Scientist: The target is subunit H of an archaeal DNA-directed RNA polymerase, and the design is a 92-residue minibinder.

Target sequence: MMGHQWVPKHRLMKEDEVLALLAKYGIRKNQLPKMLDGDPMAMLVGAKPGDVIEITRVRETSGENKYYRVVVRSLME

Starting binder: PESPEEIYRKLKEILEELDEEDRIILREEFKEAKEEAESEEDYIQTGRVLLMFFVDNSDVDMDPEDIKGMSEEDIRELIEFVLDYLDYLLSQ

In silico complex, binder last:
């Protein structure tokens, strides 16, 4: 739910950052976990299909944890 | 690349060091990946990437490349182990 202090931060990644991410892990964009373009956080950051979102979770014991999702088109229904 | 036994041992160590909240979050990540997957193959490749991120975010000396290089069958088994062990830990 948006507005909670536990909601991780979402940031729209720049294309050069996406290329560096994919090269770092040796993966393709379509191997990333998915997020629908209708997701409130995707909409908030202005993401569109094909964009990659960096998700940062801050933990008391481990500091910042970073995860990544590729935005995909929602069902047209 | 590390032996399968070393991979399992290190993952078990990471899971045991997580607090309850982080264990629930990790289990939810796999649940969401399964719900969004177009096929079992898609789920397995997404799960491989989730494991790579999880390992890279941990303090345990484990290289995400060891996960990346595993076969689809080995990744399937590793995902099952992780989810089963999380369930065990959360049930205590």
């Amino acid at each position: 739910m948006m507005g909670h202090q536990w909601v991780p931060k979402h940031r729209l990644m720049k294309e050069d950052e996406v290329l560096a991410l994919l090269a770092k892990y040796g993966i393709r964009k379509n191997q990333l976990p998915k997020m629908l373009d209708g997701d409130p956080m995707a909409m908030l950051v202005g993401a569109k299909p094909g964009d990659v979102i960096e998700i940062t979770r801050v933990r008391e014991t481990s500091g910042e944890n970073k995860y990544y999702r590729v935005v995909v088109r929602s069902l047209m229904e | 690349p590390e032996s399968p036994e070393e991979i399992y041992r290190k993952l078990k160590e990471i899971l045991e060091e997580l607090d309850e909240e982080d264990r629930i979050i990790l289990r939810e990540e796999f649940k969401e990946a399964k719900e969004e997957a177009e096929s079992e193959e898609d789920y397995i490749q997404t799960g491989r990437v989730l494991l790579m991120f999880f390992v890279d975010n941990s303090d345990v000396d484990m290289d995400p490349e060891d996960i990346k290089g595993m076969s689809e069958e080995d990744i399937r088994e590793l995902i099952e182990f992780v989810l089963d062990y999380l369930d065990y830990l959360l049930s205590q």

Where does the binder sit?

Colleague: Its helix 3 lies across target Y25, I27, P33, Y67 and Y68, beside K24. Helix 2 faces target R57, R59 and R69, and helix 4 reaches target G26. Every structure and binding effect we discuss is a computational prediction, not a measurement.

Scientist: Each mutant is compared with the best binder so far, the parent sequence. The first has E to W at position 32 and V to W at position 49. E32 pairs with target R69, and V49 touches target I27 and Q31. What happens to affinity?

Colleague: Predicted affinity falls. Both tryptophans contact target L32 and P33, position 32 loses its salt bridge, and the binder shifts. Two large rings may be too much for that patch.

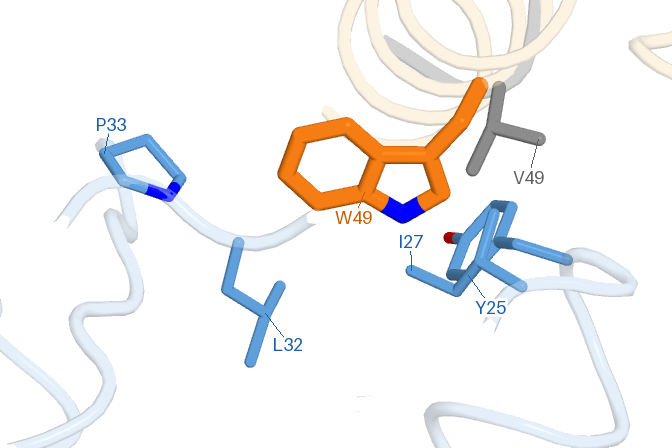
V to W at position 49 near target Y25, I27, L32 and P33, with the old binder overlaid on the new pose, the old side chain gray, the new orange and target residues blue. Only one of the repeated predictions is pictured each time, with dashes for its possible hydrogen bonds; the description keeps to bonds found in a majority of the models.

Scientist: Next are E to R at position 36, which grazes target L36, and M to W at position 52, which rests on target Y25. Better, worse or a tie?

Colleague: Far worse, as modelled. R36 hydrogen-bonds to the backbone of target K34 but approaches target R69, while W52 touches target Y25 and I27. Charge repulsion or added bulk could be responsible.

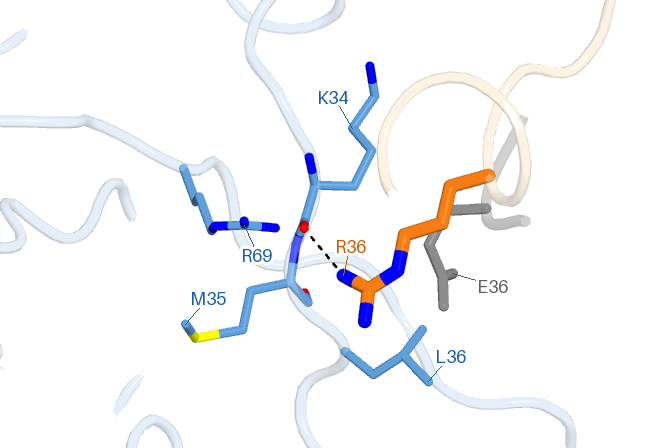
E to R at position 36, with target K34, M35, L36 and R69.

Scientist: Take V to F at position 49, beside target I27 and Q31, with K to Q at position 68, against target G26. Does that cost any binding?

Colleague: No, predicted binding holds. F49 reaches target Y25, I27, L32 and P33, and Q68 hydrogen-bonds to the backbone of target G26. Binder F53 and N57 lose contacts, perhaps cancelling the gains. The parent sequence stays.

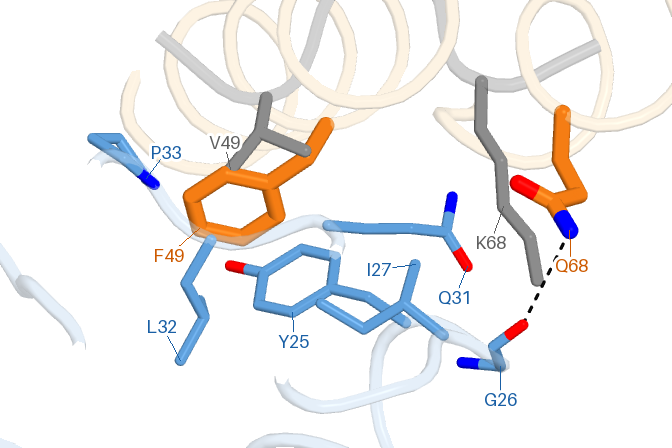
V to F at position 49 and K to Q at position 68, with target Y25, G26, I27 and P33.

Scientist: Binder E29 forms a salt bridge with target R69. What does E to D at position 29 do to affinity?

Colleague: Computed affinity rises, and this becomes the parent sequence. D29 bridges to both target R57 and R69. The shorter side chain apparently places the same charge where two arginines can share it.

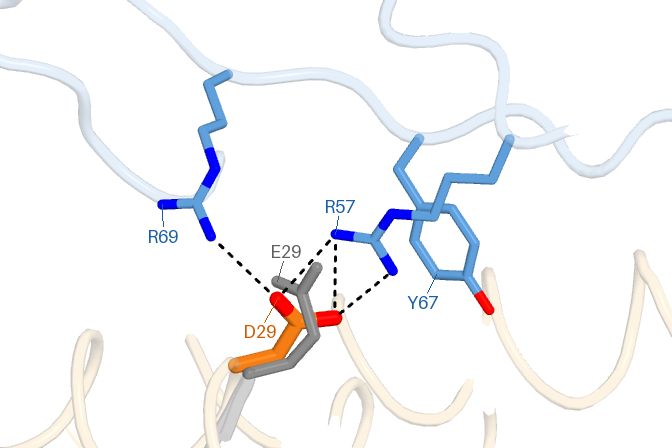
E to D at position 29, with target R57, Y67 and R69.

Scientist: How would you tag I to D at position 25 with K to R at position 68? I25 leans on target R57, and K68 now hydrogen-bonds to the backbone of target G26.

Colleague: Better, by prediction, and both carry forward. D25 still touches target R57 and adds a salt bridge to target R59. R68 hydrogen-bonds to the backbone of target Y25. Another acid plausibly suits those arginines, though neither change is isolated.

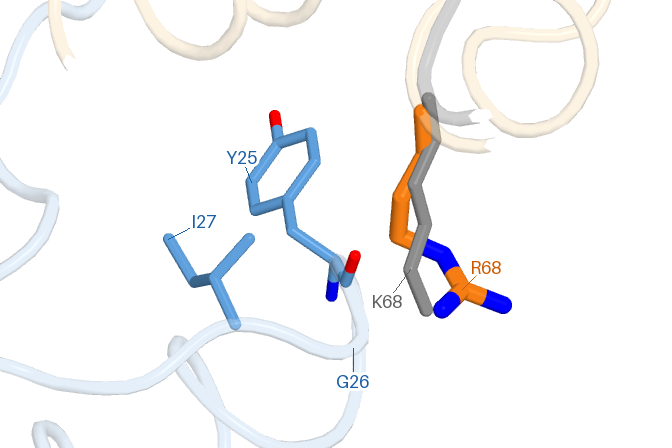
K to R at position 68, with target Y25, G26 and I27.

Scientist: Does E to A at position 32, a salt-bridge partner of target R69, cost us anything?

Colleague: No cost is predicted, and the parent sequence stands. Alanine hardly reaches target R69. The bridge seems dispensable, perhaps because binder D29 also engages that arginine.

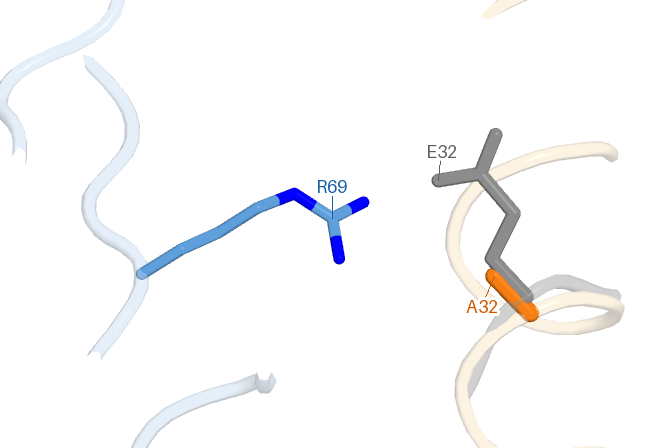
E to A at position 32, with target R69.

Scientist: Now Q to N at position 45 and N to F at position 57. Q45 skims target Q31, while N57 touches target N65 and hydrogen-bonds to the backbone of target K66. Where does affinity go?

Colleague: Sharply down, in the prediction. N45 still skims target Q31. F57 lies against target N65, K66 and Y68, but its ring cannot make that hydrogen bond. This is the likelier cause, though the changes come together.

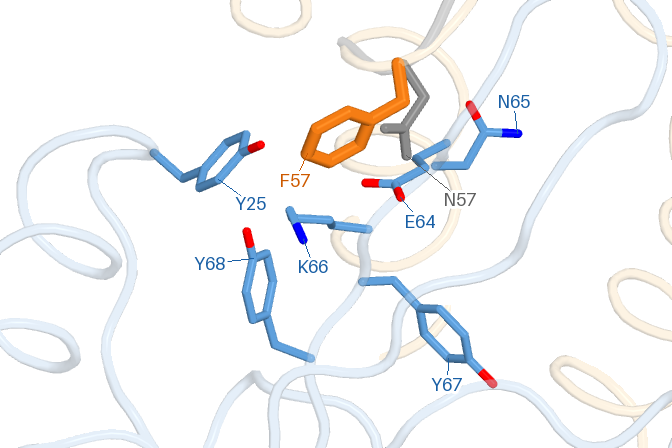
N to F at position 57, with target N65, K66 and Y68.

Scientist: Consider F to M at position 53, nestled among target Y25, L32, Y67 and Y68, plus P to I at position 64, just brushing target Y25. Better, worse or tied?

Colleague: A computed tie, so neither is kept. M53 retains the target tyrosines and trades target L32 for P33, while I64 meets target Y25. A flexible hydrophobic side chain seems able to replace the ring, at least in this pairing.

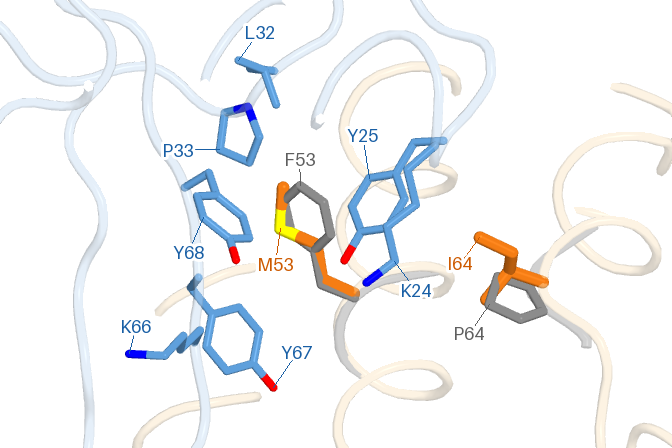
F to M at position 53 and P to I at position 64, with target Y25, P33, Y67 and Y68.

Scientist: Binder E35 has no lasting target contact. Is there a price for E to R at position 35?

Colleague: No, expected binding holds, and the parent sequence stays. Arginine finds no steady partner either, which probably explains the tie.

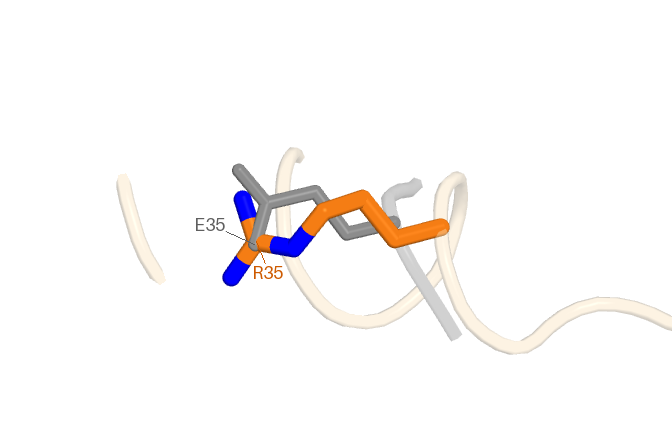
E to R at position 35, with no target residue near enough to draw.

Scientist: What happens with V to S at position 49 and R to W at position 68? V49 contacts target I27 and Q31, and R68 contacts target G26 and the Y25 backbone.

Colleague: Modelled affinity drops steeply. S49 hydrogen-bonds to the backbone of target Q31 but gives up valine's packing. W68 loses the backbone bond and scarcely meets the target. Either loss could matter.

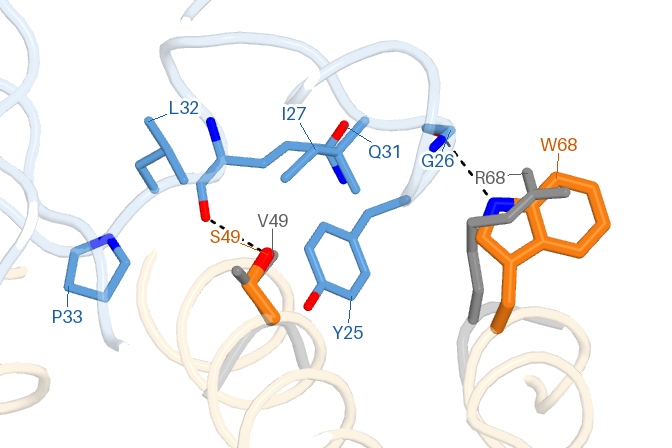
V to S at position 49 and R to W at position 68, with target Y25, G26, I27 and Q31.

Scientist: How does R to N at position 68 rate, given arginine's hydrogen bond to the backbone of target Y25?

Colleague: A predicted tie, so arginine stays. N68 bonds to the backbones of target Y25 and G26. Hydrogen bonding appears to count for more here than charge or length.

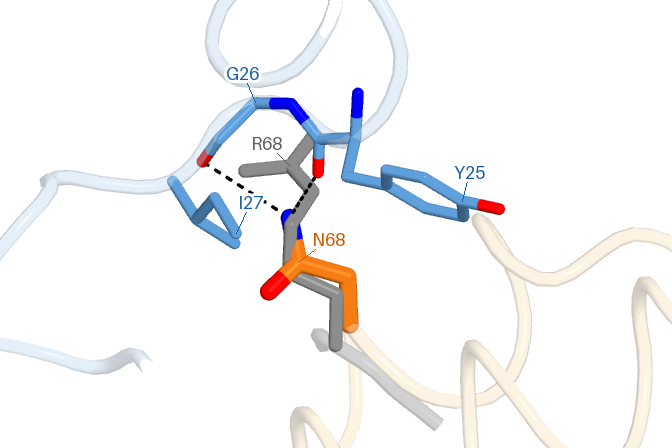
R to N at position 68, with target Y25, G26 and I27.

Scientist: Binder E21 lies against target R59 and forms a salt bridge with it. Does E to D at position 21 lose us binding?

Colleague: No, computed binding holds, though the change isn't adopted. D21 keeps the contact without the bridge. Binder D25 also pairs with that arginine and may cushion the loss.

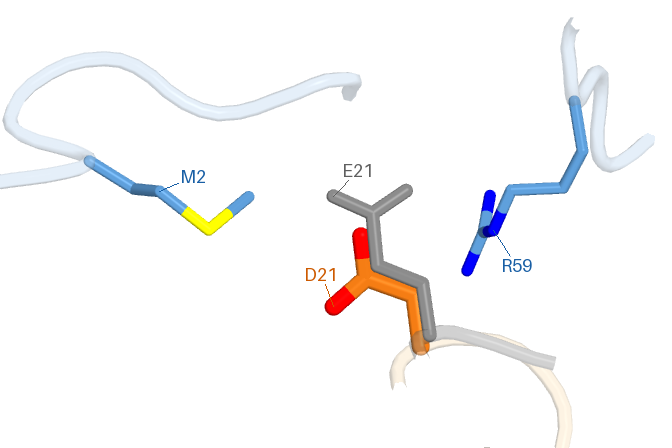
E to D at position 21, with target M2 and R59.

Scientist: Back to binder R68, resting on target G26 and bonded to the target Y25 backbone. How does affinity respond to R to F at position 68?

Colleague: It is predicted to fall a long way. F68 makes no hydrogen bond and settles against target I27, which binder M52 stops touching. Set beside the asparagine result, this suggests the exposed target backbone needs a polar partner.

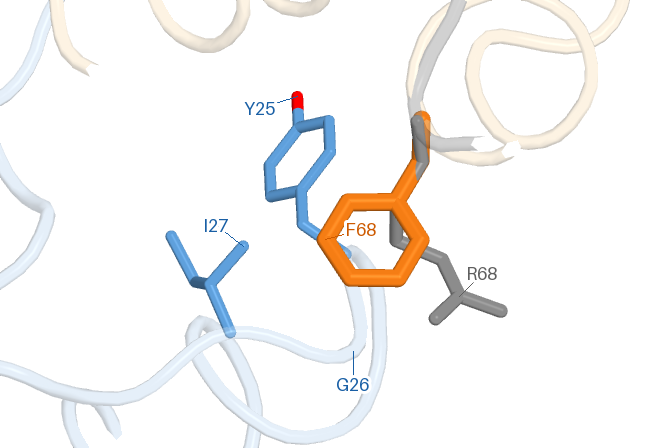
R to F at position 68, with target Y25, G26 and I27.

Scientist: Tag D to N at position 19 with D to R at position 56. D19 hydrogen-bonds to target T61. D56 pairs with target K24 and hydrogen-bonds to target Y25.

Colleague: Far worse, by computation. N19 has no stable contact. R56 still touches target Y25 but loses both polar interactions and puts positive charge beside target K24. Repulsion probably contributes, although position 19 may too.

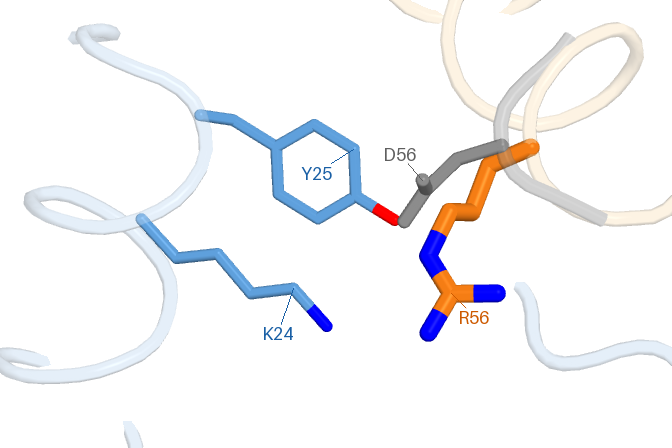
D to R at position 56, with target K24 and Y25.

Scientist: Is there a cost to L to F at position 50 with F to G at position 53? L50 sits on target P33, and F53 among target Y25, L32, Y67 and Y68.

Colleague: Yes, a large predicted loss. The binder cannot be placed reliably, so its new contacts are unknown. Glycine removes a central side chain and tends to weaken helices, but F50 could share the blame.

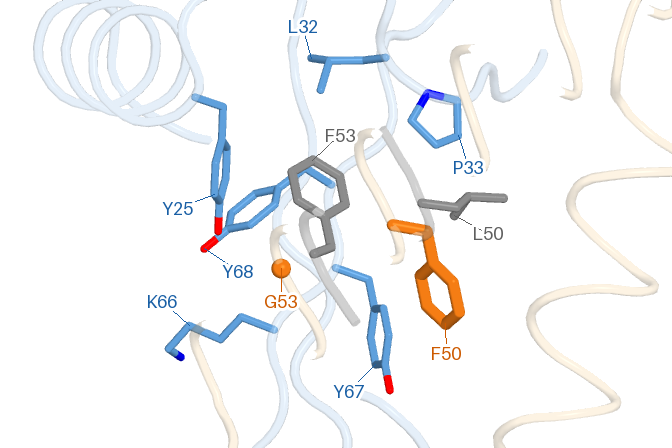
L to F at position 50 and F to G at position 53, with target Y25, L32, P33, Y67 and Y68.

Scientist: What does D to M at position 56 do alone, replacing the partner of target K24 and Y25?

Colleague: Expected affinity falls sharply. M56 touches target Y25 without the salt bridge or hydrogen bond. With no positive charge introduced, losing aspartate's interactions seems damaging enough by itself.

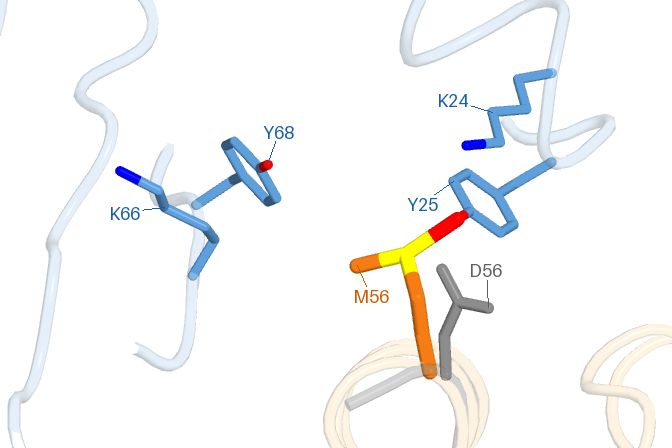
D to M at position 56, with target K24, Y25, K66 and Y68.

Scientist: And E to K at position 32, reversing the charge paired with target R69: better, worse or a tie?

Colleague: A modelled tie, leaving the parent sequence unchanged. K32 lies against target R69 but finds a salt bridge with target D39, which may offset the repulsion.

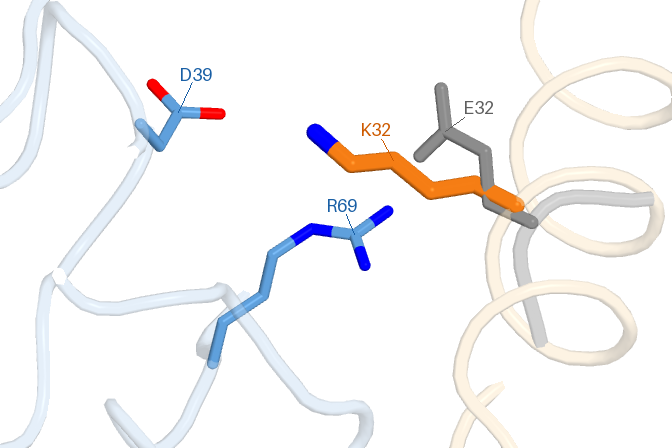
E to K at position 32, with target D39 and R69.

Scientist: Do E to M at position 36 and F to Y at position 54 cost anything? E36 only brushes target K34 and L36, as F54 does target Y67.

Colleague: No, predicted binding improves, and both enter the parent sequence. M36 lies along target K34, M35 and L36. Y54 presses against target Y67 and hydrogen-bonds to target R57. Binder D42 gains a bridge to target K34, while binder R68 loses its backbone bond. Both changes plausibly firm up loose contacts, but their shares are unknown.

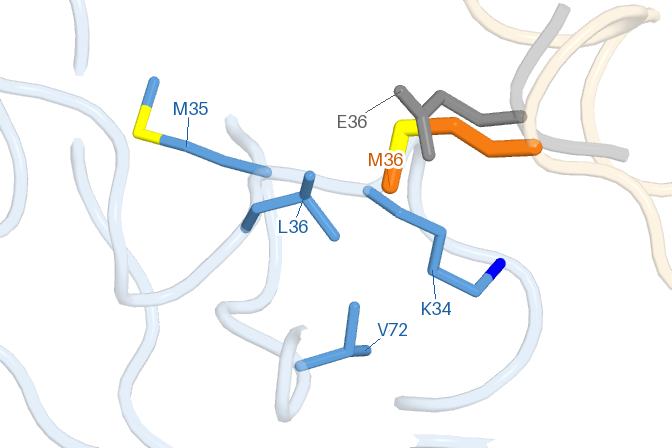
E to M at position 36, with target K34, M35, L36 and V72.

Scientist: What happens with D to T at position 29 and M to Q at position 36? D29 bridges target R57 and R69, and M36 covers target K34 through L36.

Colleague: Computed affinity falls, so neither is kept. T29 offers just a hydrogen bond to target R69, and Q36 hardly reaches the target strand. Losing the charge, the packing or both probably explains it.

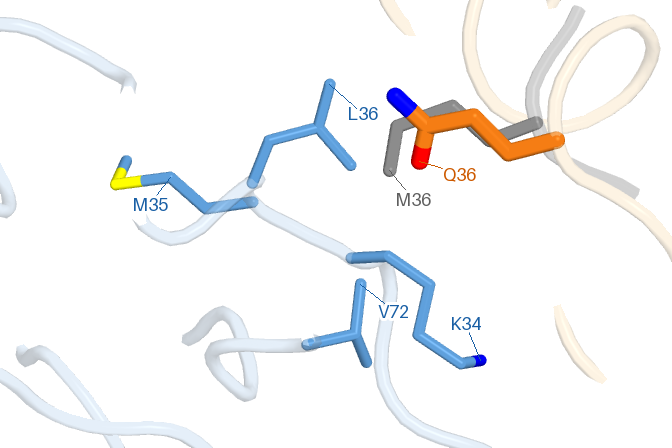
M to Q at position 36, with target K34, M35, L36 and V72.

Scientist: Which design comes out best?

Colleague: The one carrying D25, D29, M36, Y54 and R68. It is predicted to bind far better than the start, with a confidently modelled interface.

Final binder: PESPEEIYRKLKEILEELDEEDRIDLREDFKEAKEMAESEEDYIQTGRVLLMFYVDNSDVDMDPEDIRGMSEEDIRELIEFVLDYLDYLLSQ

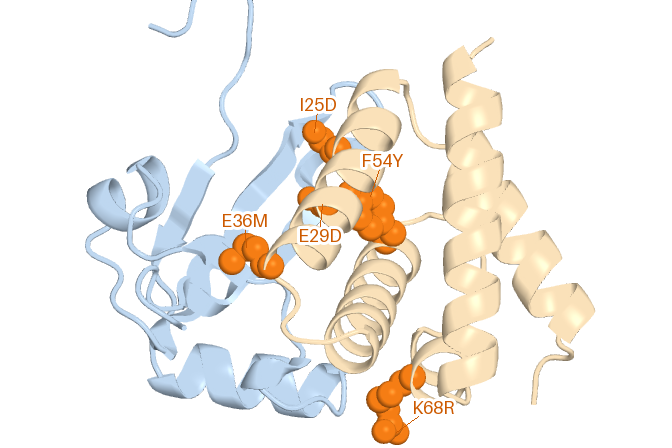
The final complex, with the target pale blue, the binder pale orange and side chains that differ from the start as orange spheres.

Scientist: So what does this target want from a binder?

Colleague: The predictions favor a hydrophobic center with well-placed polar groups around it. Binder V49, L50, M52 and F53 cover the patch around target Y25, I27 and P33. Aspartate suits binder position 56, facing target K24 and Y25, and position 29, between target R57 and R69. Binder position 68 does well with a hydrogen-bond donor such as arginine or asparagine, although the final model lacks that backbone bond. Binder D25, M36 and Y54 are favored too, on evidence from paired changes, while positions 21, 32 and 35 tolerate the replacements tried.

The predictions argue against removing the binder's acid at 56 or putting an aromatic ring at 68. Less certainly, since each comes with another change, they also disfavor glycine at 53, phenylalanine at 57, serine or tryptophan at 49, and arginine at 36.